# A Nanobody Against a Polyketide Cyclase: Leucines, a Tryptophan and a Threonine Loop

## The site

A single tryptophan marks one edge of this binding site, a broad aromatic surface in a loop of the target. The target is a polyketide cyclase from Actinomycetota; the binder is a nanobody. Every structure and every binding outcome here is computed, not measured, so whether any of these designs really binds is unknown.

Target sequence: MARYVGTVQSNRPADEVFEDLADFTSVAQWDPGVASCEHTGGRKGEVGCRFHVVQDTTGPDIGIDYAITEIEHPRRVVLRGTNAWLVSIDVIVVEPTATGCEVTYDATIKLKGPLALADPLMSLGLKRIGAKAKKGLTDHVNA

Starting binder sequence: QVQLQESGGGLVQPGGSLRLSCAASGTPFSPIAVGWYRQAPGKERELVASIVLFDAAIYAESVEGRFTISRDNVKNTLYLQMNSLKPEDTAMYYCRDEASDSWGQGTQVTVSS

Predicted structure:
Amino acid sequence: MARYVGTVQSNRPADEVFEDLADFTSVAQWDPGVASCEHTGGRKGEVGCRFHVVQDTTGPDIGIDYAITEIEHPRRVVLRGTNAWLVSIDVIVVEPTATGCEVTYDATIKLKGPLALADPLMSLGLKRIGAKAKKGLTDHVNA
Amino acid sequence: QVQLQESGGGLVQPGGSLRLSCAASGTPFSPIAVGWYRQAPGKERELVASIVLFDAAIYAESVEGRFTISRDNVKNTLYLQMNSLKPEDTAMYYCRDEASDSWGQGTQVTVSS
């Protein structure tokens, strides 16, 4: 199991930032590894809203199907992503501050079956990817 | 079942370069975790470089800055560019697909001092 937790600051109102990030199609705008994210079903802003994310790689593209499994407007959303190789649990929390808000992105990836033997390598890789995604998230929530 | 075949090993002087290749057949490489390991005589097999989750490249400390891992999805081939080679890099080099726990037969790299 590999985990990344990133926290960024924004000078924008917490409710605005939360609603933007809870529409997970926004991930294609800020995560440089995401080639696309399409809304595929359910109602936006509700449990059961579904998305298809495509990660762009030098190998095969990686598609991941996400669904909102928990949401507490305007503060917290949980997305569960799955494909043949992995399960991802992504938690986004947005807390108001005196000057705007603080966004925490907490992603856990569990590899399926024999791939779980690669978890230590995946943890190292996820930290490097997370640093790049953190920069994109910071820029996005302050645009 | 993926079948892996390494090539590109050989004898080289210190400071020289080699490029290792690993061709996958049967099935393509997994998209998640593929890499290179090496084993020197009398030592345990060790990670050299790996491409993991979403193209993250991971290197052993002893090779970082000198070796570069890459892959070509069209050719279904994994590469290891090895520069500034040292006698300590002498080993049998193996390609691995972590998803299937598949290994190649290895290619020998010998750096003669």
């Amino acid at each position: 199991m590999a985990r990344y937790v990133g926290t960024v600051q924004s000078n924008r109102p917490a409710d605005e930032v939360f609603e933007d990030l809870a529409d997970f199609t926004s991930v294609a705008q800020w995560d440089p590894g995401v080639a696309s994210c399409e809304h595929t079903g359910g109602r936006k802003g509700e449990v059961g809203c579904r998305f298809h994310v495509v990660q762009d790689t030098t190998g095969p593209d990686i598609g991941i199907d996400y669904a909102i499994t928990e949401i507490e407007h305007p503060r917290r959303v949980v997305l569960r992503g799955t494909n043949a190789w992995l399960v991802s649990i992504d938690v986004i929390v947005v807390e108001p501050t005196a000057t705007g808000c603080e966004v925490t992105y907490d992603a856990t990836i569990k590899l399926k079956g024999p791939l779980a033997l690669a978890d230590p390598l995946m943890s190292l890789g996820l930290k490097r990817i997370g640093a790049k995604a953190k920069k994109g998230l910071t820029d996005h929530v302050n645009a | 079942q993926v079948q892996l075949q390494e090539s590109g090993g050989g004898l080289v002087q210190p400071g020289g370069s080699l490029r290792l290749s690993c061709a996958a057949s049967g099935t393509p490489f997994s998209p998640i975790a593929v890499g290179w390991y090496r084993q020197a005589p009398g030592k345990e097999r060790e990670l050299v470089a790996s491409i993991v989750l979403f193209d993250a490249a991971i290197y052993a400390e002893s090779v970082e800055g000198r070796f570069t891992i890459s892959r070509d999805n069209v050719k279904n081939t994994l590469y290891l560019q090895m520069n500034s080679l040292k006698p300590e890099d002498t080993a049998m080099y193996y390609c691995r697909d972590e998803a299937s726990d598949s290994w190649g037969q290895g290619t020998q790299v010998t750096v003669s001092s």

Numbering runs sequentially along each chain and does not follow an antibody scheme. The tryptophan is the target's W85. Near it lie P60 and the strand residue I62, and beyond them a largely hydrophobic surface built from strands (I64, L86, I109, L111) and helices (L115, A118, L121, M122, L126, I129). Polar exceptions stand at the rim: T57 and T58 in a loop, and the positively charged R128. The binder meets this surface mainly with its first two variable loops, CDR1 and CDR2, while CDR3 touches the helix around L115. Each candidate below is compared with the running best, which at first is the starting design.

## CDR2 over the strands and helices

The first candidate carries F54→I. In CDR2, the binder's F54 lies against the target's Q55, I62, I64 and I129. Binding after this replacement is predicted to be worse than that of the running best, which stays unchanged. The model cannot place I54 with confidence. A likely reason is the loss of a broad aromatic ring that covers more of this surface than isoleucine can.

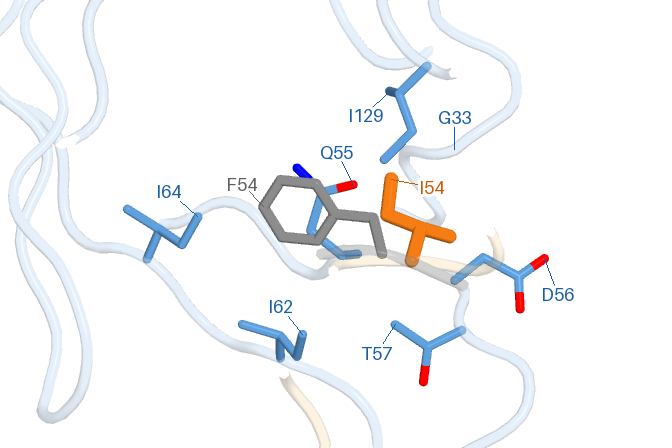
F54→I in close-up, with the old side chain in gray, the new one in orange and target residues including Q55, I62, I64 and I129 in blue. Only one of the repeated predictions is pictured each time, with dashes for its possible hydrogen bonds; the text follows the consensus of the predictions, so the two can differ.

The next replacement is S50→L, also in CDR2, where the binder's S50 only grazes the target's L121. The S50→L variant is predicted to bind about as well, and the running best is kept. L50 still only grazes L121. Around it, contacts are traded: the binder's R71 gains a hydrogen bond to T58, while V52 loses L121 and E98 loses A118. The added bulk seems to find little new surface.

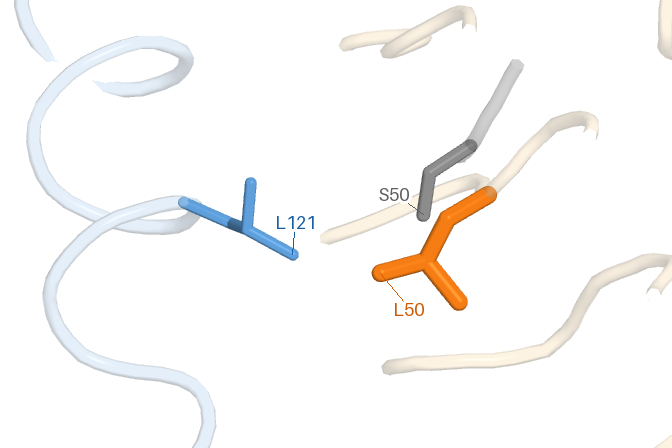
S50→L in close-up, beside L121 of the target.

L53→V shortens a CDR2 side chain that rests on the target's M122. Here is the call: predicted binding is down, and the replacement is dropped. V53 has no reliably modelled position. Since valine is also hydrophobic, the shorter reach is the probable difference.

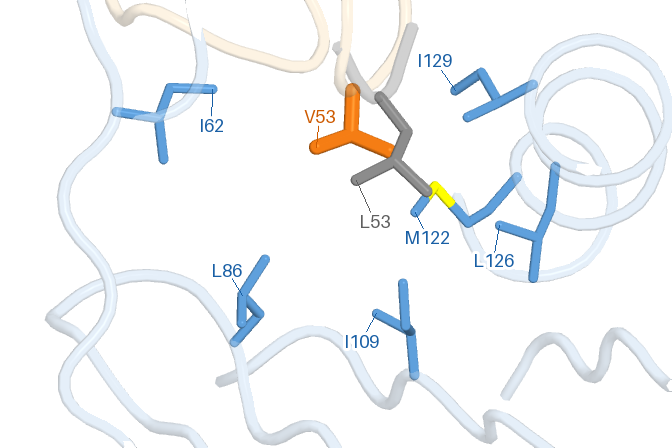
L53→V in close-up, with I62, L86, I109, M122, L126 and I129 of the target.

## CDR1 beside W85, and the threonine loop

This candidate pairs P31→I in CDR1 with D55→Y in CDR2. The binder's P31 sits against the target's P60, I62 and W85; D55 contacts T57 and T58, and its side chain hydrogen-bonds to both T58 and the backbone of T58. With both replacements, the predicted affinity falls, so neither is carried forward. Neither new side chain is placed with confidence. Tyrosine lacks aspartate's charged carboxylate, which may matter, but the pair does not show which change costs more.

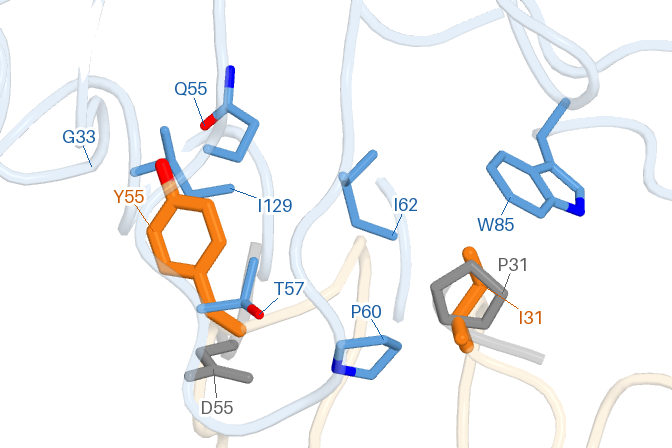
P31→I and D55→Y in close-up, with P60, I62, W85 and T57 among the target residues.

A33→V follows, in CDR1. The binder's A33 lightly touches the target's A118. The model suggests that this replacement leaves affinity higher than before, and A33→V joins the running best. V33 now rests on both L115 and A118, so the extra hydrophobic surface is a plausible source of the gain.

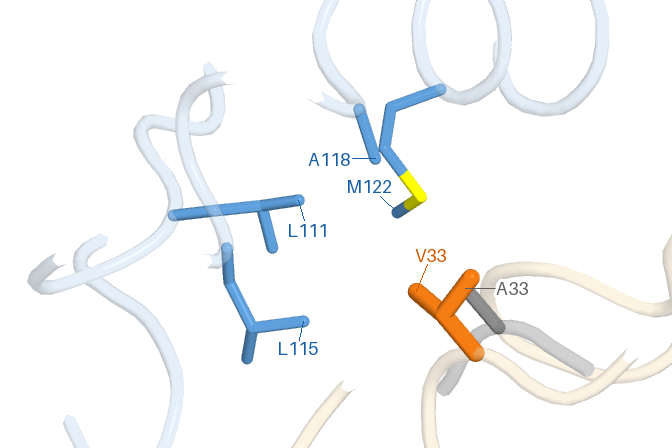
A33→V in close-up, with L111, L115, A118 and M122 of the target.

P31→N and D55→Y come together next, replacing the same P60, I62 and W85 contacts and the same bonds to T58. Binding after the two replacements is predicted to be far worse than that of the running best, which stands. Again neither new side chain has a confident position. Asparagine is polar where proline met a hydrophobic patch, a probable handicap, though the two changes remain unseparated.

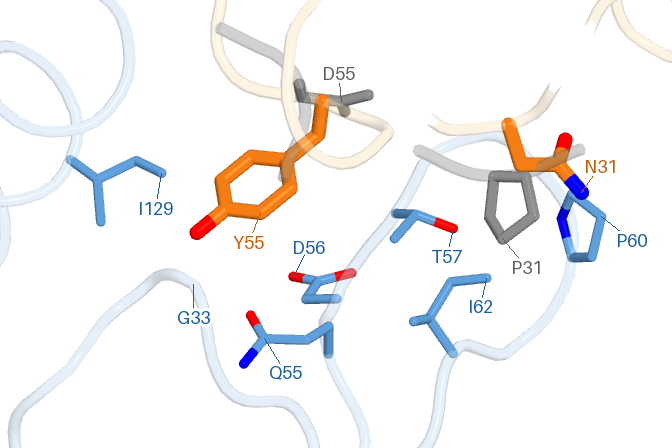
P31→N and D55→Y in close-up, with T57, P60 and I62 among the target residues.

## CDR3 against L115

S30→N in CDR1 is combined with E98→V in CDR3. The binder's S30 has no lasting contact with the target, and E98 only brushes L115. The double variant is predicted to bind the target better, and both replacements are carried forward. N30 lightly touches W85 and L115; V98 lightly touches P114, L115 and A118; the binder's I32 gains L111. Exchanging a charge for a hydrophobic side chain suits the surroundings of V98, but the pair alone cannot assign the credit.

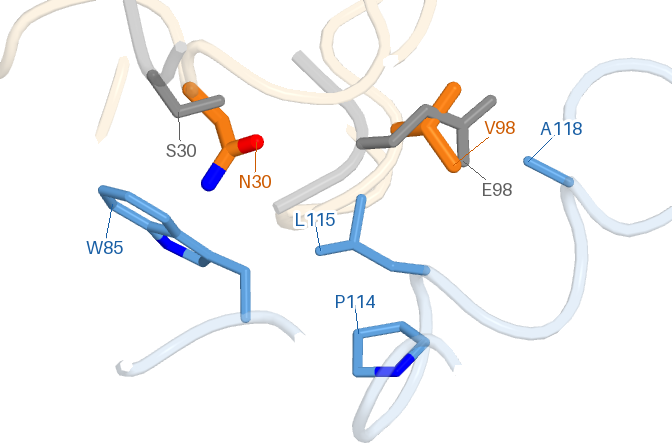
S30→N and E98→V in close-up, with W85, P114, L115 and A118 of the target.

V98→G tests that CDR3 position alone, removing the side chain that brushes P114, L115 and A118. Here is the call: predicted binding is down, and V98 stays. G98 keeps light contact with P114 and L115, but the binder's V33 and A99 both lose L115. This suggests that a hydrophobic side chain at 98 is useful.

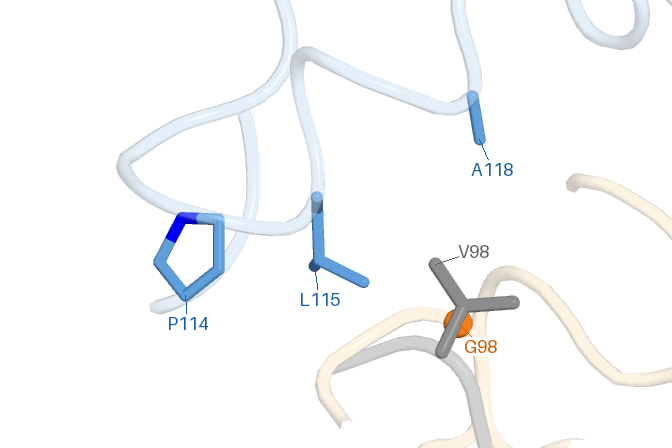
V98→G in close-up, with P114, L115 and A118 of the target.

## L53 and its surroundings

S50→T and L53→Y now change CDR2 together. In the running best, the binder's S50 grazes L121, while L53 rests on M122, L126 and I129. With both replacements, the predicted affinity falls sharply, and they are set aside. T50 gains firmer contact with L121, and Y53 turns to I62, L86, I109 and M122. Yet L126 and I129 are given up, F54 loses I64, and R71 loses its hydrogen bond to T58. The larger, partly polar tyrosine may disturb its neighbors, though S50→T is not tested separately.

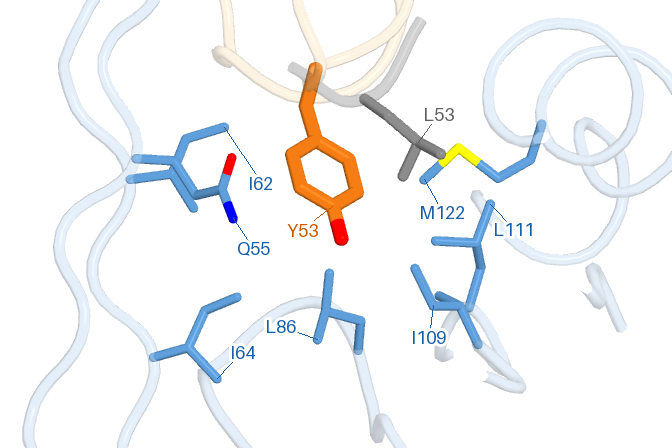
L53→Y in close-up, with I62, L86, I109 and M122 among the target residues.

V98→D and A99→V alter CDR3 side by side. The binder's V98 brushes P114, L115 and A118, and A99 rests on L115. The model suggests that the pair leaves affinity lower than before, so the running best is unchanged. D98 keeps no lasting contact, while V99 stays on L115. A charge beside hydrophobic residues is a likely burden, but the share due to A99→V is unknown.

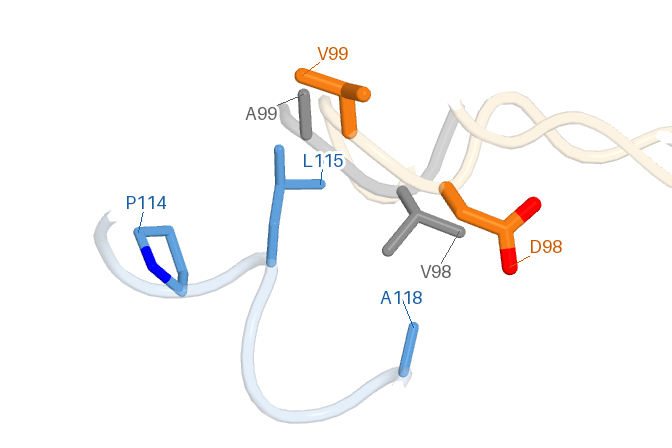
V98→D and A99→V in close-up, with P114, L115 and A118 of the target.

L53→T returns to the CDR2 side chain resting on M122, L126 and I129. Binding after this replacement is predicted to be far worse than that of the running best, and L53 remains. T53 keeps only M122, and the binder's I32 loses L111. Threonine is both smaller and more polar, a poor match for this hydrophobic surface.

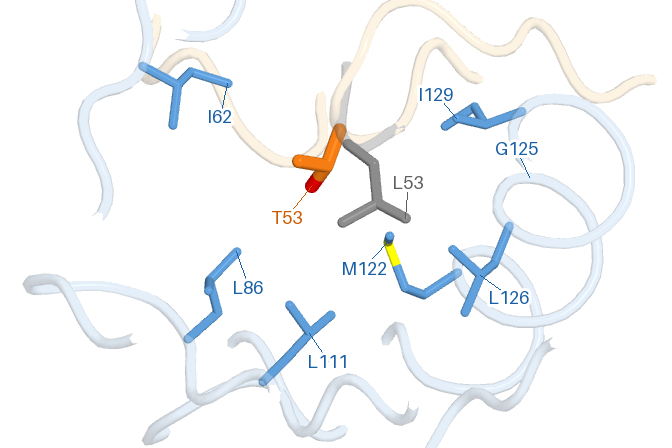
L53→T in close-up, with M122, L126 and I129 among the target residues.

The next candidate joins D55→T in CDR2 to A99→L in CDR3. The binder's D55 holds T57 and T58, with its hydrogen bonds to T58, and A99 touches L115. The double variant is predicted to bind the target worse, and is not kept. T55 makes only slight contact with G33, D56, T57 and I129, without the bonds to T58. L99 reaches L111, L115 and A118, but F54 loses I64 and I129. The lost hydrogen bonds may contribute; the pair cannot settle it.

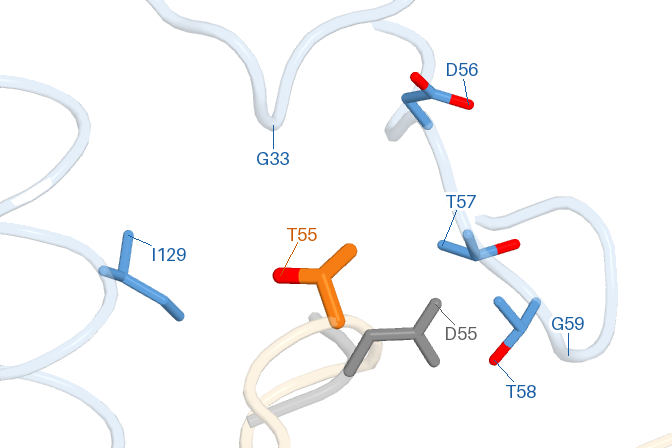
D55→T in close-up, with D56, T57 and T58 among the target residues.

## The rims near P60 and R128

P31→R stands alone, in the CDR1 position that covers P60, I62 and W85. Here is the call: predicted binding is down, and P31 stays. R31 barely reaches P60. The neighboring L53 and F54 shift, with L53 gaining L111 but losing L126 and I129. A long, charged side chain appears ill suited to this hydrophobic patch.

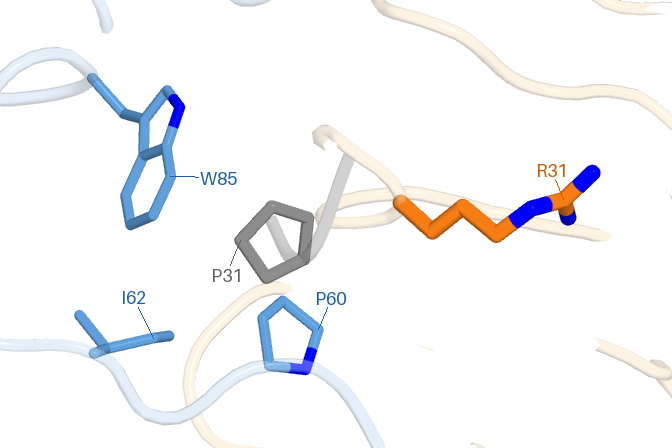
P31→R in close-up, with P60, I62 and W85 of the target.

A57→L enlarges a CDR2 side chain. The binder's A57 hydrogen-bonds to the target's R128 through its own backbone. With this replacement, the predicted affinity rises, and L57 enters the running best. The same backbone bond remains, and the leucine side chain has no target residue close by. The contacts therefore do not explain the gain.

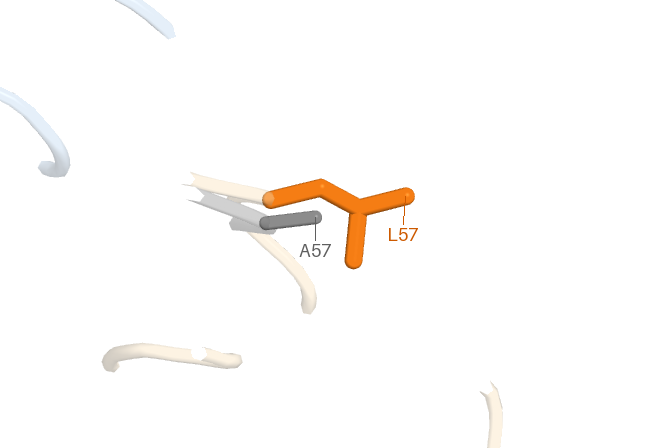
A57→L in close-up, where no target residue lies close enough to be drawn.

## Between M122 and L115

P31→V and L53→Y are tried together. The binder's P31 covers P60, I62 and W85, while L53 now rests on I109, M122, L126 and I129. The model suggests that the pair leaves affinity far lower than before, and the running best holds. V31 preserves all of P31's contacts, whereas Y53 keeps M122, gains L86 and loses the rest. That points toward Y53 as the weaker fit, without isolating it.

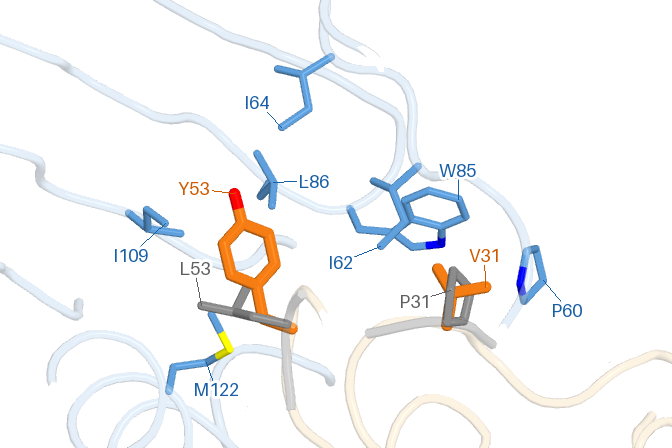
P31→V and L53→Y in close-up, with P60, I62, W85, L86 and M122 among the target residues.

L53→E puts an acid where leucine meets I109, M122, L126 and I129. Binding after this replacement is predicted to be far worse than that of the running best, and E53 is rejected. Its position is not modelled with confidence. A negative charge facing hydrophobic side chains is the likely problem.

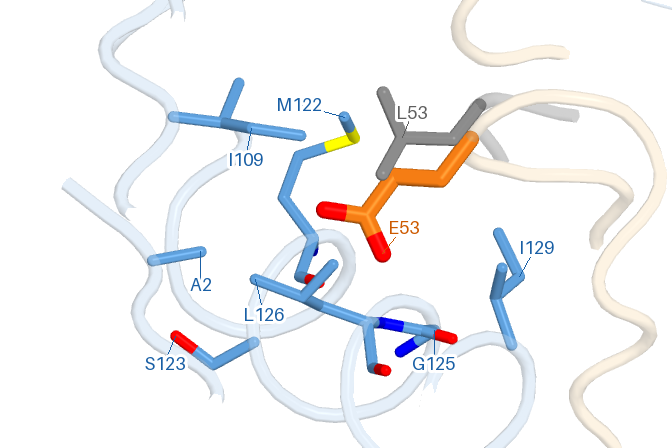
L53→E in close-up, with I109, M122, L126 and I129 among the target residues.

N30→S removes the light touch of the binder's N30 on W85 and L115. The N30→S variant is predicted to bind about as well, and N30 is retained. S30 has no lasting contact, and I32 loses L111. N30 thus seems dispensable here, which makes V98 the likelier source of the earlier paired gain.

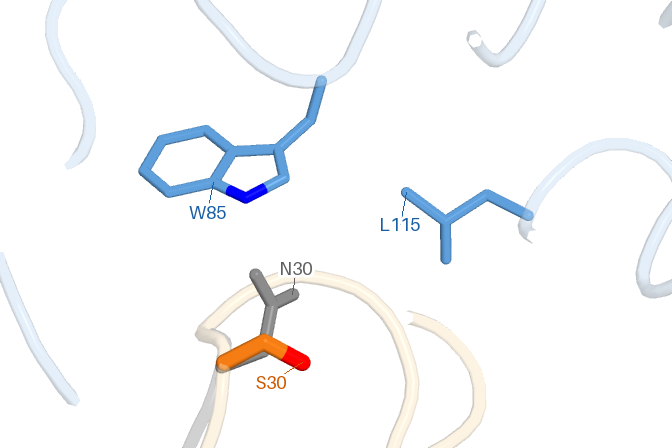
N30→S in close-up, with W85 and L115 of the target.

V33→A trims the CDR1 side chain resting on L115 and A118. Here is the call: predicted binding is flat, and V33 stays. A33 lightly touches L115 and M122. The earlier benefit of valine may depend on its surroundings, which have since changed.

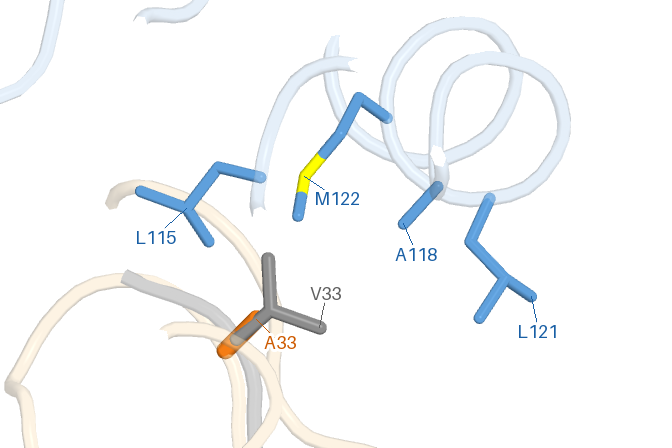
V33→A in close-up, with L115, A118, L121 and M122 of the target.

The overall best is the running best with S30→N, A33→V, A57→L and E98→V. It is predicted to bind far better than the starting design, with moderate confidence in its modelled interface.

Final binder sequence: QVQLQESGGGLVQPGGSLRLSCAASGTPFNPIVVGWYRQAPGKERELVASIVLFDALIYAESVEGRFTISRDNVKNTLYLQMNSLKPEDTAMYYCRDVASDSWGQGTQVTVSS

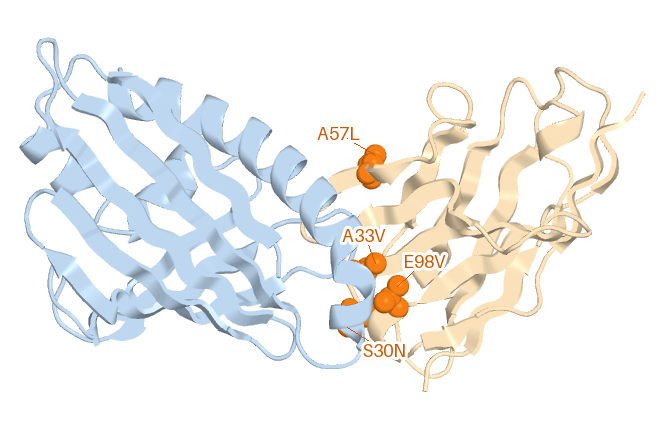
The whole final complex, with the target in pale blue, the binder in pale orange and the side chains that differ from the start as orange spheres.

## What this target wants from a binder

The predictions favor leucine at 53 above all: valine, threonine and glutamate each do worse alone, and tyrosine does worse in both pairs that include it. This position wants a hydrophobic side chain of leucine's size. At 54, they favor phenylalanine's broad ring over isoleucine.

Beside P60, I62 and W85, they favor proline at 31. Arginine fails alone; isoleucine, asparagine and valine were tried only in pairs. Keeping D55 for its bonds to T58 is sensible, though its replacements were never isolated.

Near L115, valine at 98 is favored over glycine, and acids look unpromising, with some doubt because they were compared in pairs. A99 is best left alone for now, since its replacements also came in company. Positions 30, 33 and 50 appear more forgiving, with valine at 33 helpful in one setting and neutral in another. Leucine at 57 is favored for reasons the contacts do not reveal. The main things to avoid are charge or lost bulk against the hydrophobic center, and giving up the polar hold on T58.